# Tuning a minibinder against a YpoC-like protein

Target, a YpoC-like domain-containing protein from Bacillaceae: MYGPFPAVKQFPSIAPDSFELMPAFLHEANYYHNKVVYQPWNKANFSECVKLVFDKWRQLKQEIQLFVKERDSNRLQQGLTIGVEYFLECLYWVNEKPVTFKNGLVDPSLEVKPFNLEDRLQFILKRLNGYHSFKQLDELYKELEKQFAIKLVRLKRSN

Starting minibinder, 81 residues long: SILDEYESLVLGFEIKGDSPDAEQARFLKNQILAVIKRLRKLKAKGKNQSESDRDEIAILEDRLEALVKGFRQVKAILEAQ

Computed backbone of the complex, before any changes:
Amino acid sequence: MYGPFPAVKQFPSIAPDSFELMPAFLHEANYYHNKVVYQPWNKANFSECVKLVFDKWRQLKQEIQLFVKERDSNRLQQGLTIGVEYFLECLYWVNEKPVTFKNGLVDPSLEVKPFNLEDRLQFILKRLNGYHSFKQLDELYKELEKQFAIKLVRLKRSN
Amino acid sequence: SILDEYESLVLGFEIKGDSPDAEQARFLKNQILAVIKRLRKLKAKGKNQSESDRDEIAILEDRLEALVKGFRQVKAILEAQ
């Protein structure tokens, strides 16, 4: 099994010094290649970066809904793949950690996660061109966003 | 109890075949049963519930309602076949 992503696209050899939404895992690729410029997952950044990725999911969801209606299996698979990638960014960054697949898709150290996440992700990944997988993925986002909101409230109370 | 009602709902329906709808129904049934089991464990703590336990209960109750809604929908599709 190769590293935490498919082969990193050749194009940016220079790490960006600010948040970039696309492609998924860009900041982790730079971090793991010792190009530590911007870390969306750190304490200062994770709240805003997670919000931006949830907003992107809401936009992508509208496109995926059209692909389901049109029965466009190829675009549905592409959209759900991107949706899972953004979900993994949200998941790890809510936990203030970079995405890593060293210990499987869901690292055991993640404390904030949807209930039965591993089984639910496995269902989705086996059926990336299935109409039910879109619904299941959207439920994972909704649950994670609720837990993210609770974490933010608790952090404010600790101040 | 509502947990008993939802448990009876998913256990009382025999899911047949290997269609995508049947696979979804089995998946939802298993998720519903897992959520019910966890909710019963958390609720059994009563006054010993932590703030985290109460937060988890609220999240799981919302999850359960969404799961049951999804199960009823796919059940209706399967019954129409």

Every structure and every effect on binding described here comes from computation rather than experiment.

The site is mostly helical and rich in positive charge. Throughout, residues numbered above 100 belong to the target and the rest to the binder. On the binder's second helix, Glu23 pairs with Arg127, Gln24 lies against His132, Phe27 rests on Arg120, Phe123 and Gln136, and Ala34, Val35 and Arg38 gather around the loop residue Phe115. On its third helix, Glu51, Asp55 and Asp62 form salt bridges with Arg157, Arg154 and Lys146, respectively.

Each variant is made from, and compared with, the best design so far, called the incumbent.

## 1. A34S and S52D

Together, A34S and S52D are expected to help binding. On the second helix, Ala34 offers only a methyl group to the target's Phe115, whereas serine hydrogen-bonds to neighboring Asn116. On the third, Ser52 only grazes Arg154, while aspartate forms a salt bridge with it. Either new polar contact could account for the gain. Both edits enter the incumbent.

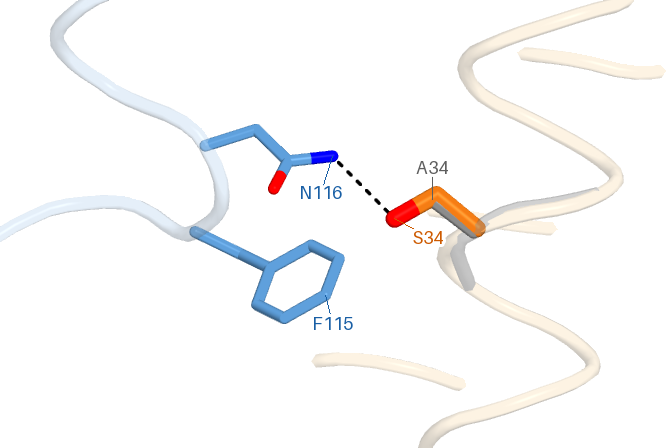
A34S beside Phe115 and Asn116, with the old side chain gray, the new one orange and the target's residues blue. Dashes in these pictures mark polar contacts in a single prediction; some don't hold up in repeat predictions, and the text doesn't count them.

## 2. S34W and E51Q

The predicted effect of S34W with E51Q is strongly negative. Tryptophan lies against Phe115 and Asn116 but gives up serine's hydrogen bond, and the binder's Val35 and Arg38 lose Phe115 as Glu56 comes into contact with it. The large ring may crowd this loop. Meanwhile, neutral Gln51 loses the salt bridge to Arg157 and only brushes Arg154. Neither edit is kept.

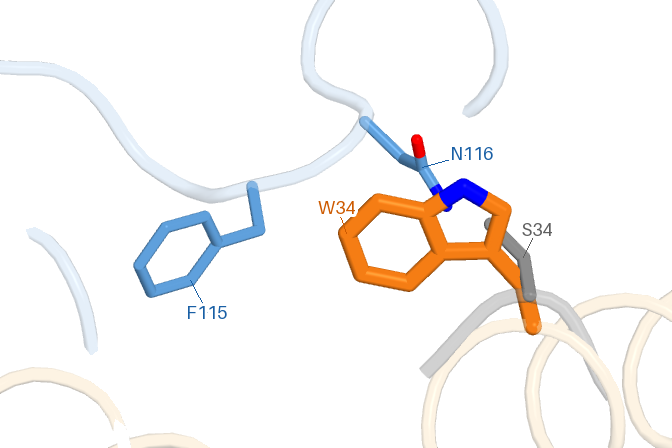
S34W with the target's Phe115 and Asn116.

## 3. R63Y

R63Y is expected to help greatly. Arg63, on the third helix, forms a salt bridge with Glu143 but also sits close to the target's Arg120, a like charge. Tyrosine stays against Arg120 and hydrogen-bonds to it, and the binder's Ile59 gains contact with Lys146. Replacing repulsion with a hydrogen bond seems to be worth much more than the lost salt bridge. Tyr63 is carried forward.

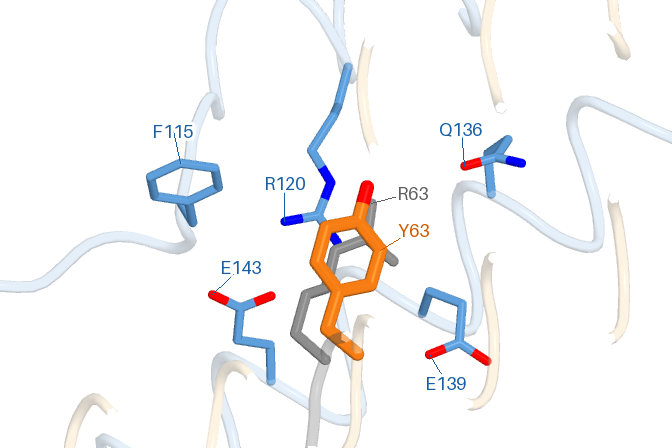
R63Y among the target's Phe115, Arg120, Gln136, Glu139 and Glu143.

## 4. E23Q and Q31S

Combining E23Q with Q31S is expected to hurt badly. In the incumbent, Glu23 pairs with Arg127, while Gln31 hydrogen-bonds to Asn116 and leans on Arg120. The variant cannot be placed reliably on the target, so its contacts are unknown. Lost charge at one second-helix position and lost reach at the other are both plausible causes. The incumbent stands.

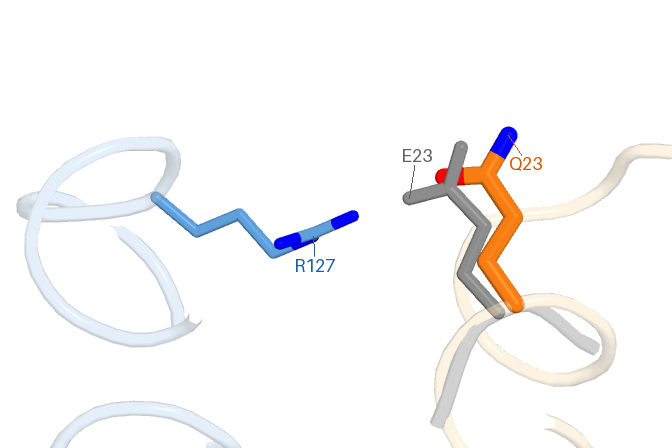
E23Q near the target's Arg127, with the variant superimposed on the incumbent's pose.

## 5. R38Q and D55Q

For R38Q with D55Q, the predicted effect is large and negative. Arg38 had rested against Phe115, and Asp55 had touched Ile150 while pairing with Arg154. No trustworthy arrangement of the new complex emerges. Glutamine has neither arginine's length nor aspartate's charge, so either edit could be responsible, and both are dropped.

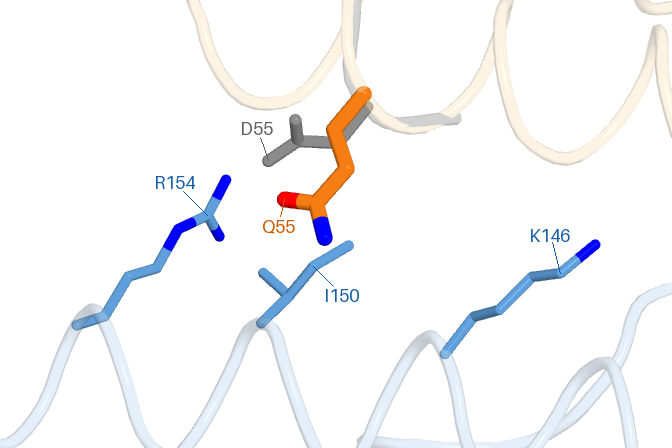
D55Q with the target's Lys146, Ile150 and Arg154, the variant overlaid on the incumbent's pose.

## 6. D52N and I59K

D52N and I59K are expected to hurt substantially. Asp52 had paired with Arg154, and Ile59 had nestled against Glu143 and Lys146, but neither replacement holds a stable contact. On the second helix, Ser34 lets go of Phe115 and Asn116, and Gln31 moves from Arg120 to Asn116. Both edits make the third helix more positive, which probably suits this basic surface poorly. The incumbent is unchanged.

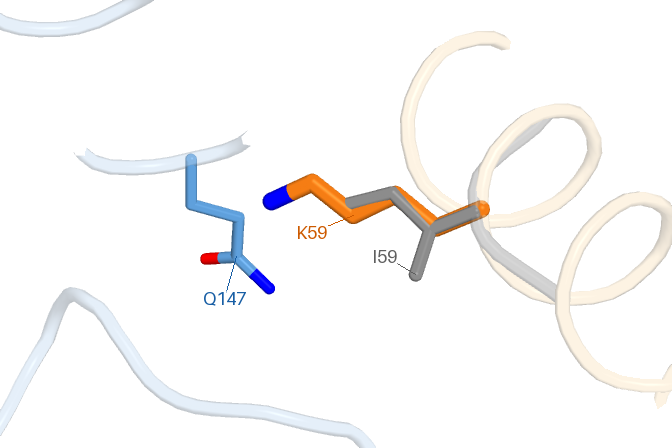
I59K near the target's Gln147, with the old binder superimposed on the new pose.

## 7. E51D and D62E

The pair E51D and D62E has a negative predicted effect. Both edits preserve charge and alter only length. Glu62 retains the salt bridge to Lys146, but the shorter Asp51 loses Arg157 and merely skims Arg154. This suggests that reach matters at position 51, although a cost from Glu62 cannot be excluded. Neither edit is adopted.

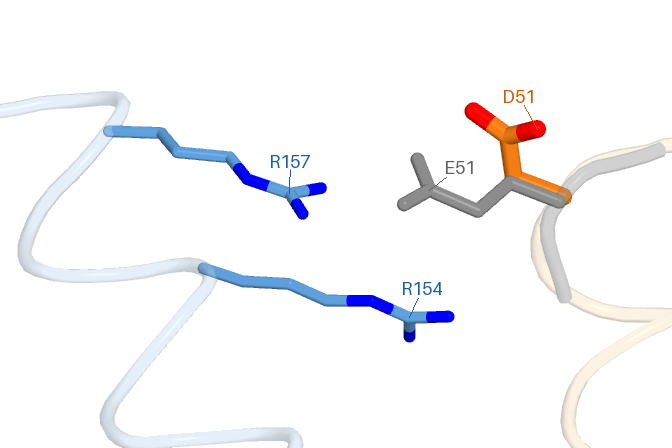
E51D with the target's Arg154 and Arg157.

## 8. E51K

On its own, E51K is expected to hurt severely. The salt bridge to Arg157 disappears, lysine finds no lasting partner, and the binder shifts on the target. The likely reason is that a positive side chain now occupies a position facing Arg154 and Arg157, turning attraction into repulsion. Glu51 stays.

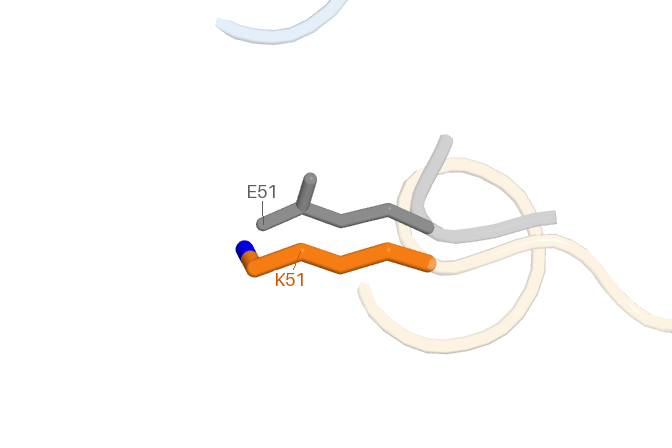
E51K with the old binder overlaid on the new pose and no target residue near enough to draw.

## 9. E51Y and L60V

With E51Y and L60V, the predicted effect is strongly negative. Tyr51 does not replace glutamate's link to Arg157, and the shorter Val60 loses leucine's contact with Phe115. The binder changes position, separating Gln31 from Arg120 and Ser34 from Phe115. An ionic and a hydrophobic contact vanish together, so their costs cannot be separated. The variant is set aside.

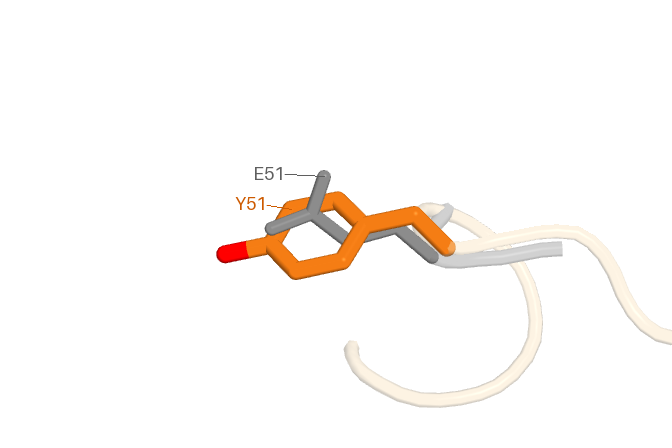
E51Y with the old binder placed on the new pose and no target residue within drawing range.

## 10. D55A and Y63W

D55A together with Y63W is expected to hurt. Alanine gives up the salt bridge to Arg154 and scarcely reaches Ile150. Trp63 lies against Arg120 and Glu139 but lacks tyrosine's hydrogen bond to Arg120, and Gln31 also loses touch with that arginine. Whatever the larger ring contributes, it does not appear to offset these losses. Asp55 and Tyr63 remain.

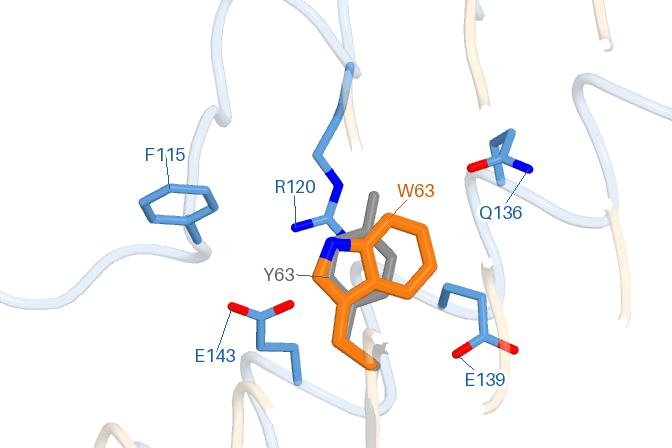
Y63W among the target's Phe115, Arg120, Gln136, Glu139 and Glu143.

## 11. D21L and Q31N

The predicted effect of D21L and Q31N is sharply negative. Asp21 had hydrogen-bonded to His132, which a leucine side chain cannot do. Asparagine keeps the amide of Gln31 but is one carbon shorter, perhaps too short to span Asn116 and Arg120. These remain inferences, because the variant has no dependable modelled position. The incumbent holds.

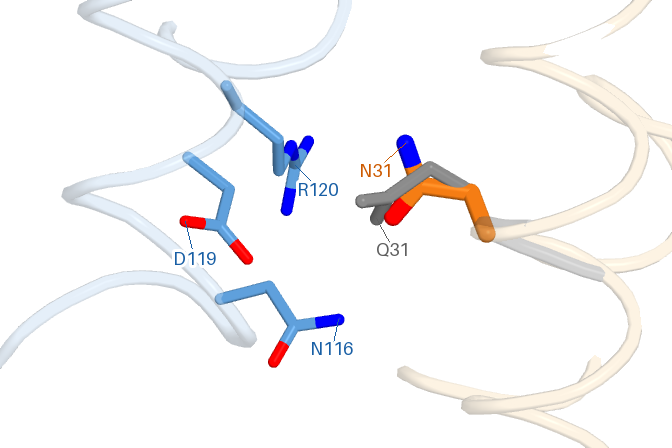
Q31N with the target's Asn116, Asp119 and Arg120, the variant superimposed on the incumbent's pose.

## 12. E23M

The single edit E23M is expected to hurt greatly. Methionine is roughly as long as glutamate but cannot form its salt bridge with Arg127, and the binder's placement becomes uncertain. The same happens in the variant containing E23Q, which points to a need for negative charge at this end of the second helix. Glu23 is retained.

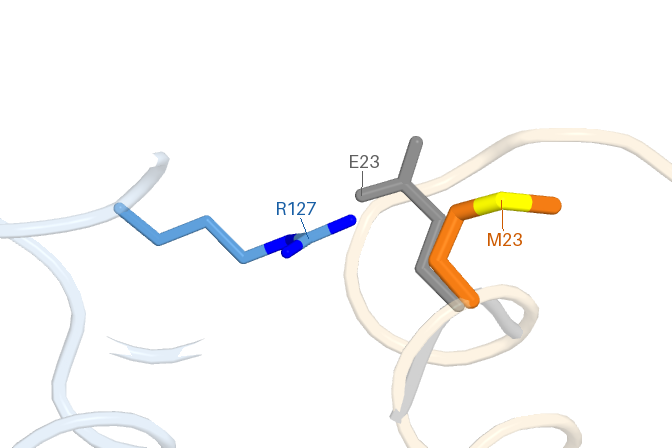
E23M near the target's Arg127, with the variant overlaid on the incumbent's pose.

## 13. D55T and D62W

D55T with D62W has a strongly negative predicted effect. The two aspartates had tied the third helix to Arg154 and Lys146, and neither replacement carries a charge. No reliable pose is available to show what the new side chains do, but removing two salt bridges at once is a plausible explanation. Both edits are discarded.

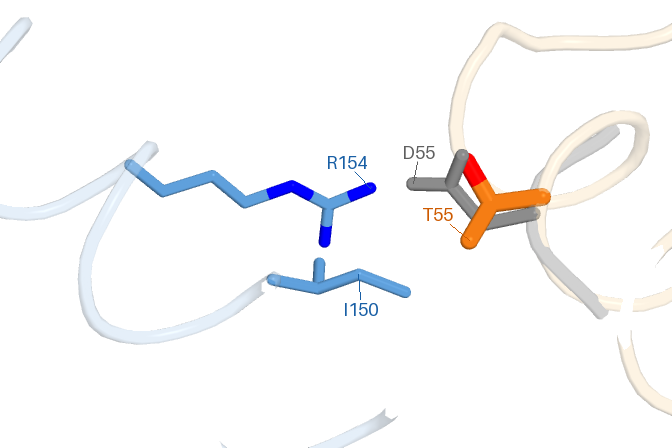
D55T with the target's Ile150 and Arg154, the variant placed on the incumbent's pose.

## 14. P20I

P20I is expected to hurt. Pro20, early in the second helix, makes only glancing contact with His132, whereas isoleucine settles against Arg127. Glu23 gains a salt bridge to Lys126, Gln24 meets Phe123 and Tyr63 hydrogen-bonds to Gln136, while Asp21 loses its bond to His132. These contacts do not readily explain the decline. Proline may help shape the start of the helix, and it stays.

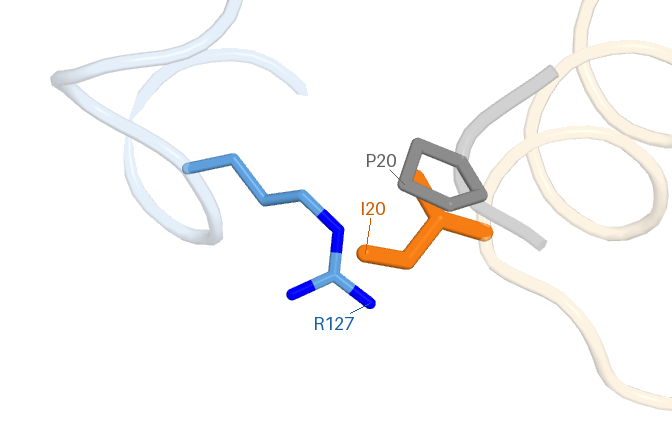
P20I beside the target's Arg127.

## 15. E51V and I59K

For E51V and I59K, the predicted effect is large and negative. Valine loses the link to Arg157, and Lys59 lies against Phe115 instead of occupying isoleucine's place by Glu143 and Lys146. Ser34 and Val35 come away from the Phe115 loop, while Phe27 meets Asp119 and Tyr63 meets Phe115. Much of this rearrangement also occurs in variant 6, which implicates the shared Lys59, though neither variant isolates it. The incumbent stands.

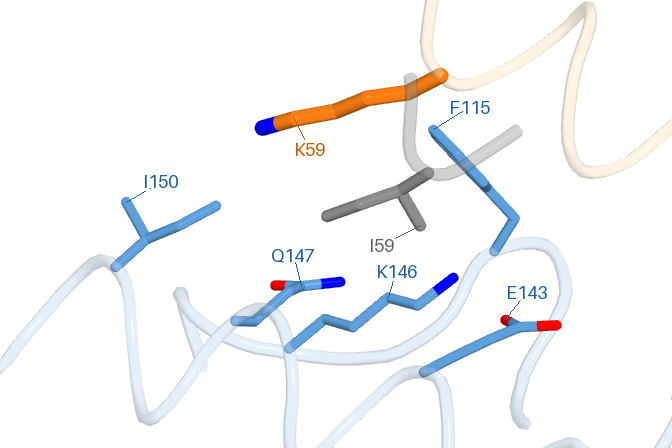
I59K among the target's Phe115, Glu143, Lys146, Gln147 and Ile150.

## 16. D52Q and L60F

Pairing D52Q with L60F is expected to hurt a great deal. Gln52 trades the salt bridge with Arg154 for a faint contact. Phe60 touches Phe115, just as leucine does, so the contacts leave the size of the loss unclear. The bulkier ring may fit less well, but its effect is entangled with the lost charge. Neither edit is kept.

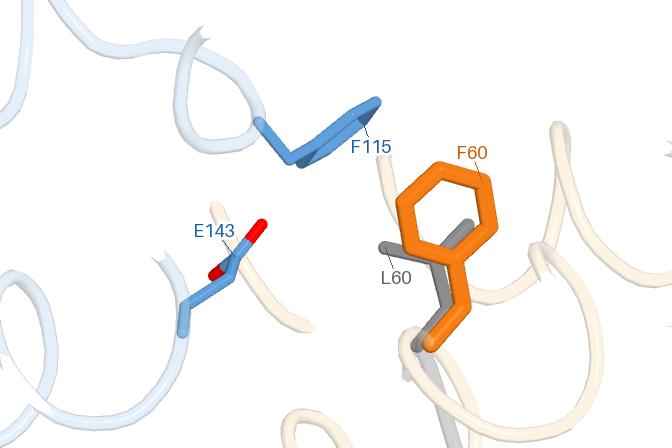
L60F with the target's Phe115 and Glu143.

## 17. Q24W and D52S

The predicted effect of Q24W with D52S is positive. Gln24 rests on His132 alone, while tryptophan spreads across Phe123, His132 and Gln136, a partly aromatic patch that should suit a broad ring. Tyr63 gains a hydrogen bond to Gln136 and contact with Glu139.

Position 52 returns to its original serine and gives up the Arg154 salt bridge. The hydrogen bonds from Asp21 to His132, and from Gln31 and Ser34 to Asn116, also go. The added packing plausibly outweighs these losses, although the edits are not tested separately. Both enter the incumbent.

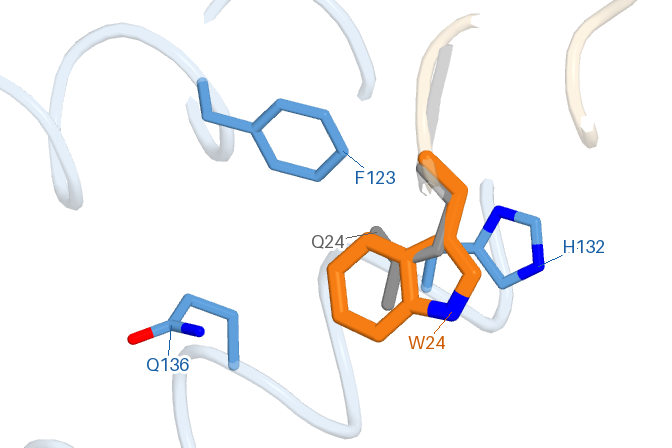
Q24W with the target's Phe123, His132 and Gln136.

## 18. F27Y and Q73E

F27Y and Q73E together have an essentially neutral predicted effect. Tyr27 keeps Phe123 and hydrogen-bonds to Asp119, but no longer rests on Arg120 or Gln136. Gln31 likewise exchanges Arg120 for a hydrogen bond to Asp119, and Trp24 loses Gln136. Position 73 has no persistent contact in either design. The polar gains may simply balance the lost packing, and the incumbent is retained.

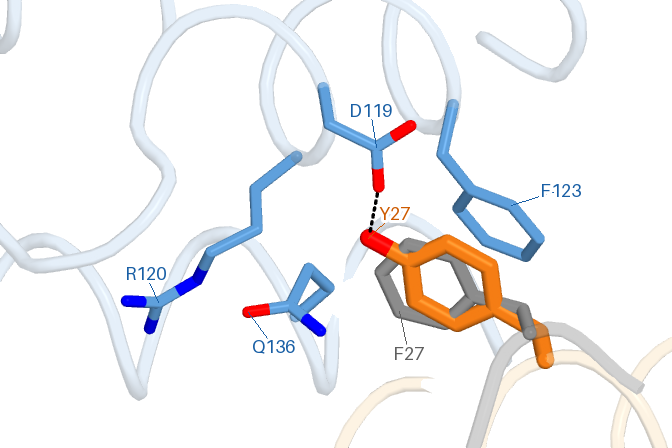
F27Y among the target's Asp119, Arg120, Phe123 and Gln136.

## The resulting design

The best design overall is variant 17: SILDEYESLVLGFEIKGDSPDAEWARFLKNQILSVIKRLRKLKAKGKNQSESDRDEIAILEDYLEALVKGFRQVKAILEAQ

It differs from the start by Q24W, A34S and R63Y. Its interface is modelled with confidence, and its predicted binding is far better than that of the starting design.

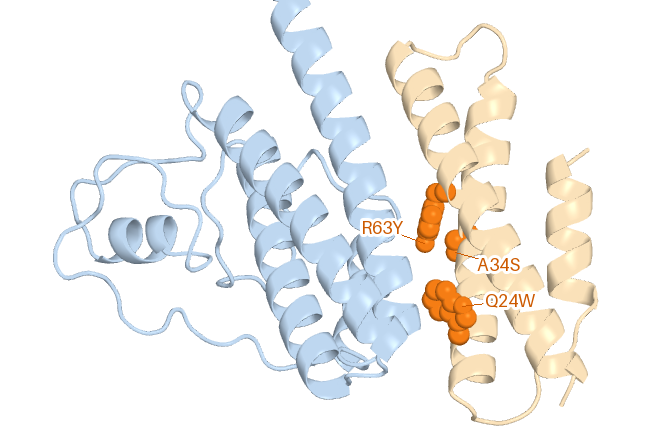
The whole final complex, with the target pale blue, the binder pale orange and the side chains that differ from the start as orange spheres.

## What this target wants from a binder

The predictions favor acidic side chains facing the target's positive charges: Glu23 for Arg127, Glu51 for Arg157, Asp55 for Arg154 and Asp62 for Lys146. Single edits support the first two, while the evidence for the aspartates comes from paired edits. Position 51 appears to need glutamate's length as well as its charge. An acid at position 52 is dispensable, at least alongside Trp24.

Between these charged anchors, the predictions favor aromatic side chains. Tyr63 is the clearest case, offering a neutral ring and a hydroxyl to Arg120. Trp24 and Phe27 cover the patch around Phe123, and tyrosine appears tolerable at position 27. The best design also keeps Gln31 against Arg120, the aliphatic Ile59 against Glu143 and Lys146, and a small Ser34 with Val35, Arg38 and Leu60 around Phe115.

The changes to avoid, on these predictions, are positive charge at positions 51 and 63, loss of the acidic anchors, and isoleucine in place of Pro20. Paired edits also caution against lysine at 59, a bulky residue at 34, a shorter one at 31, and a change of size at 60.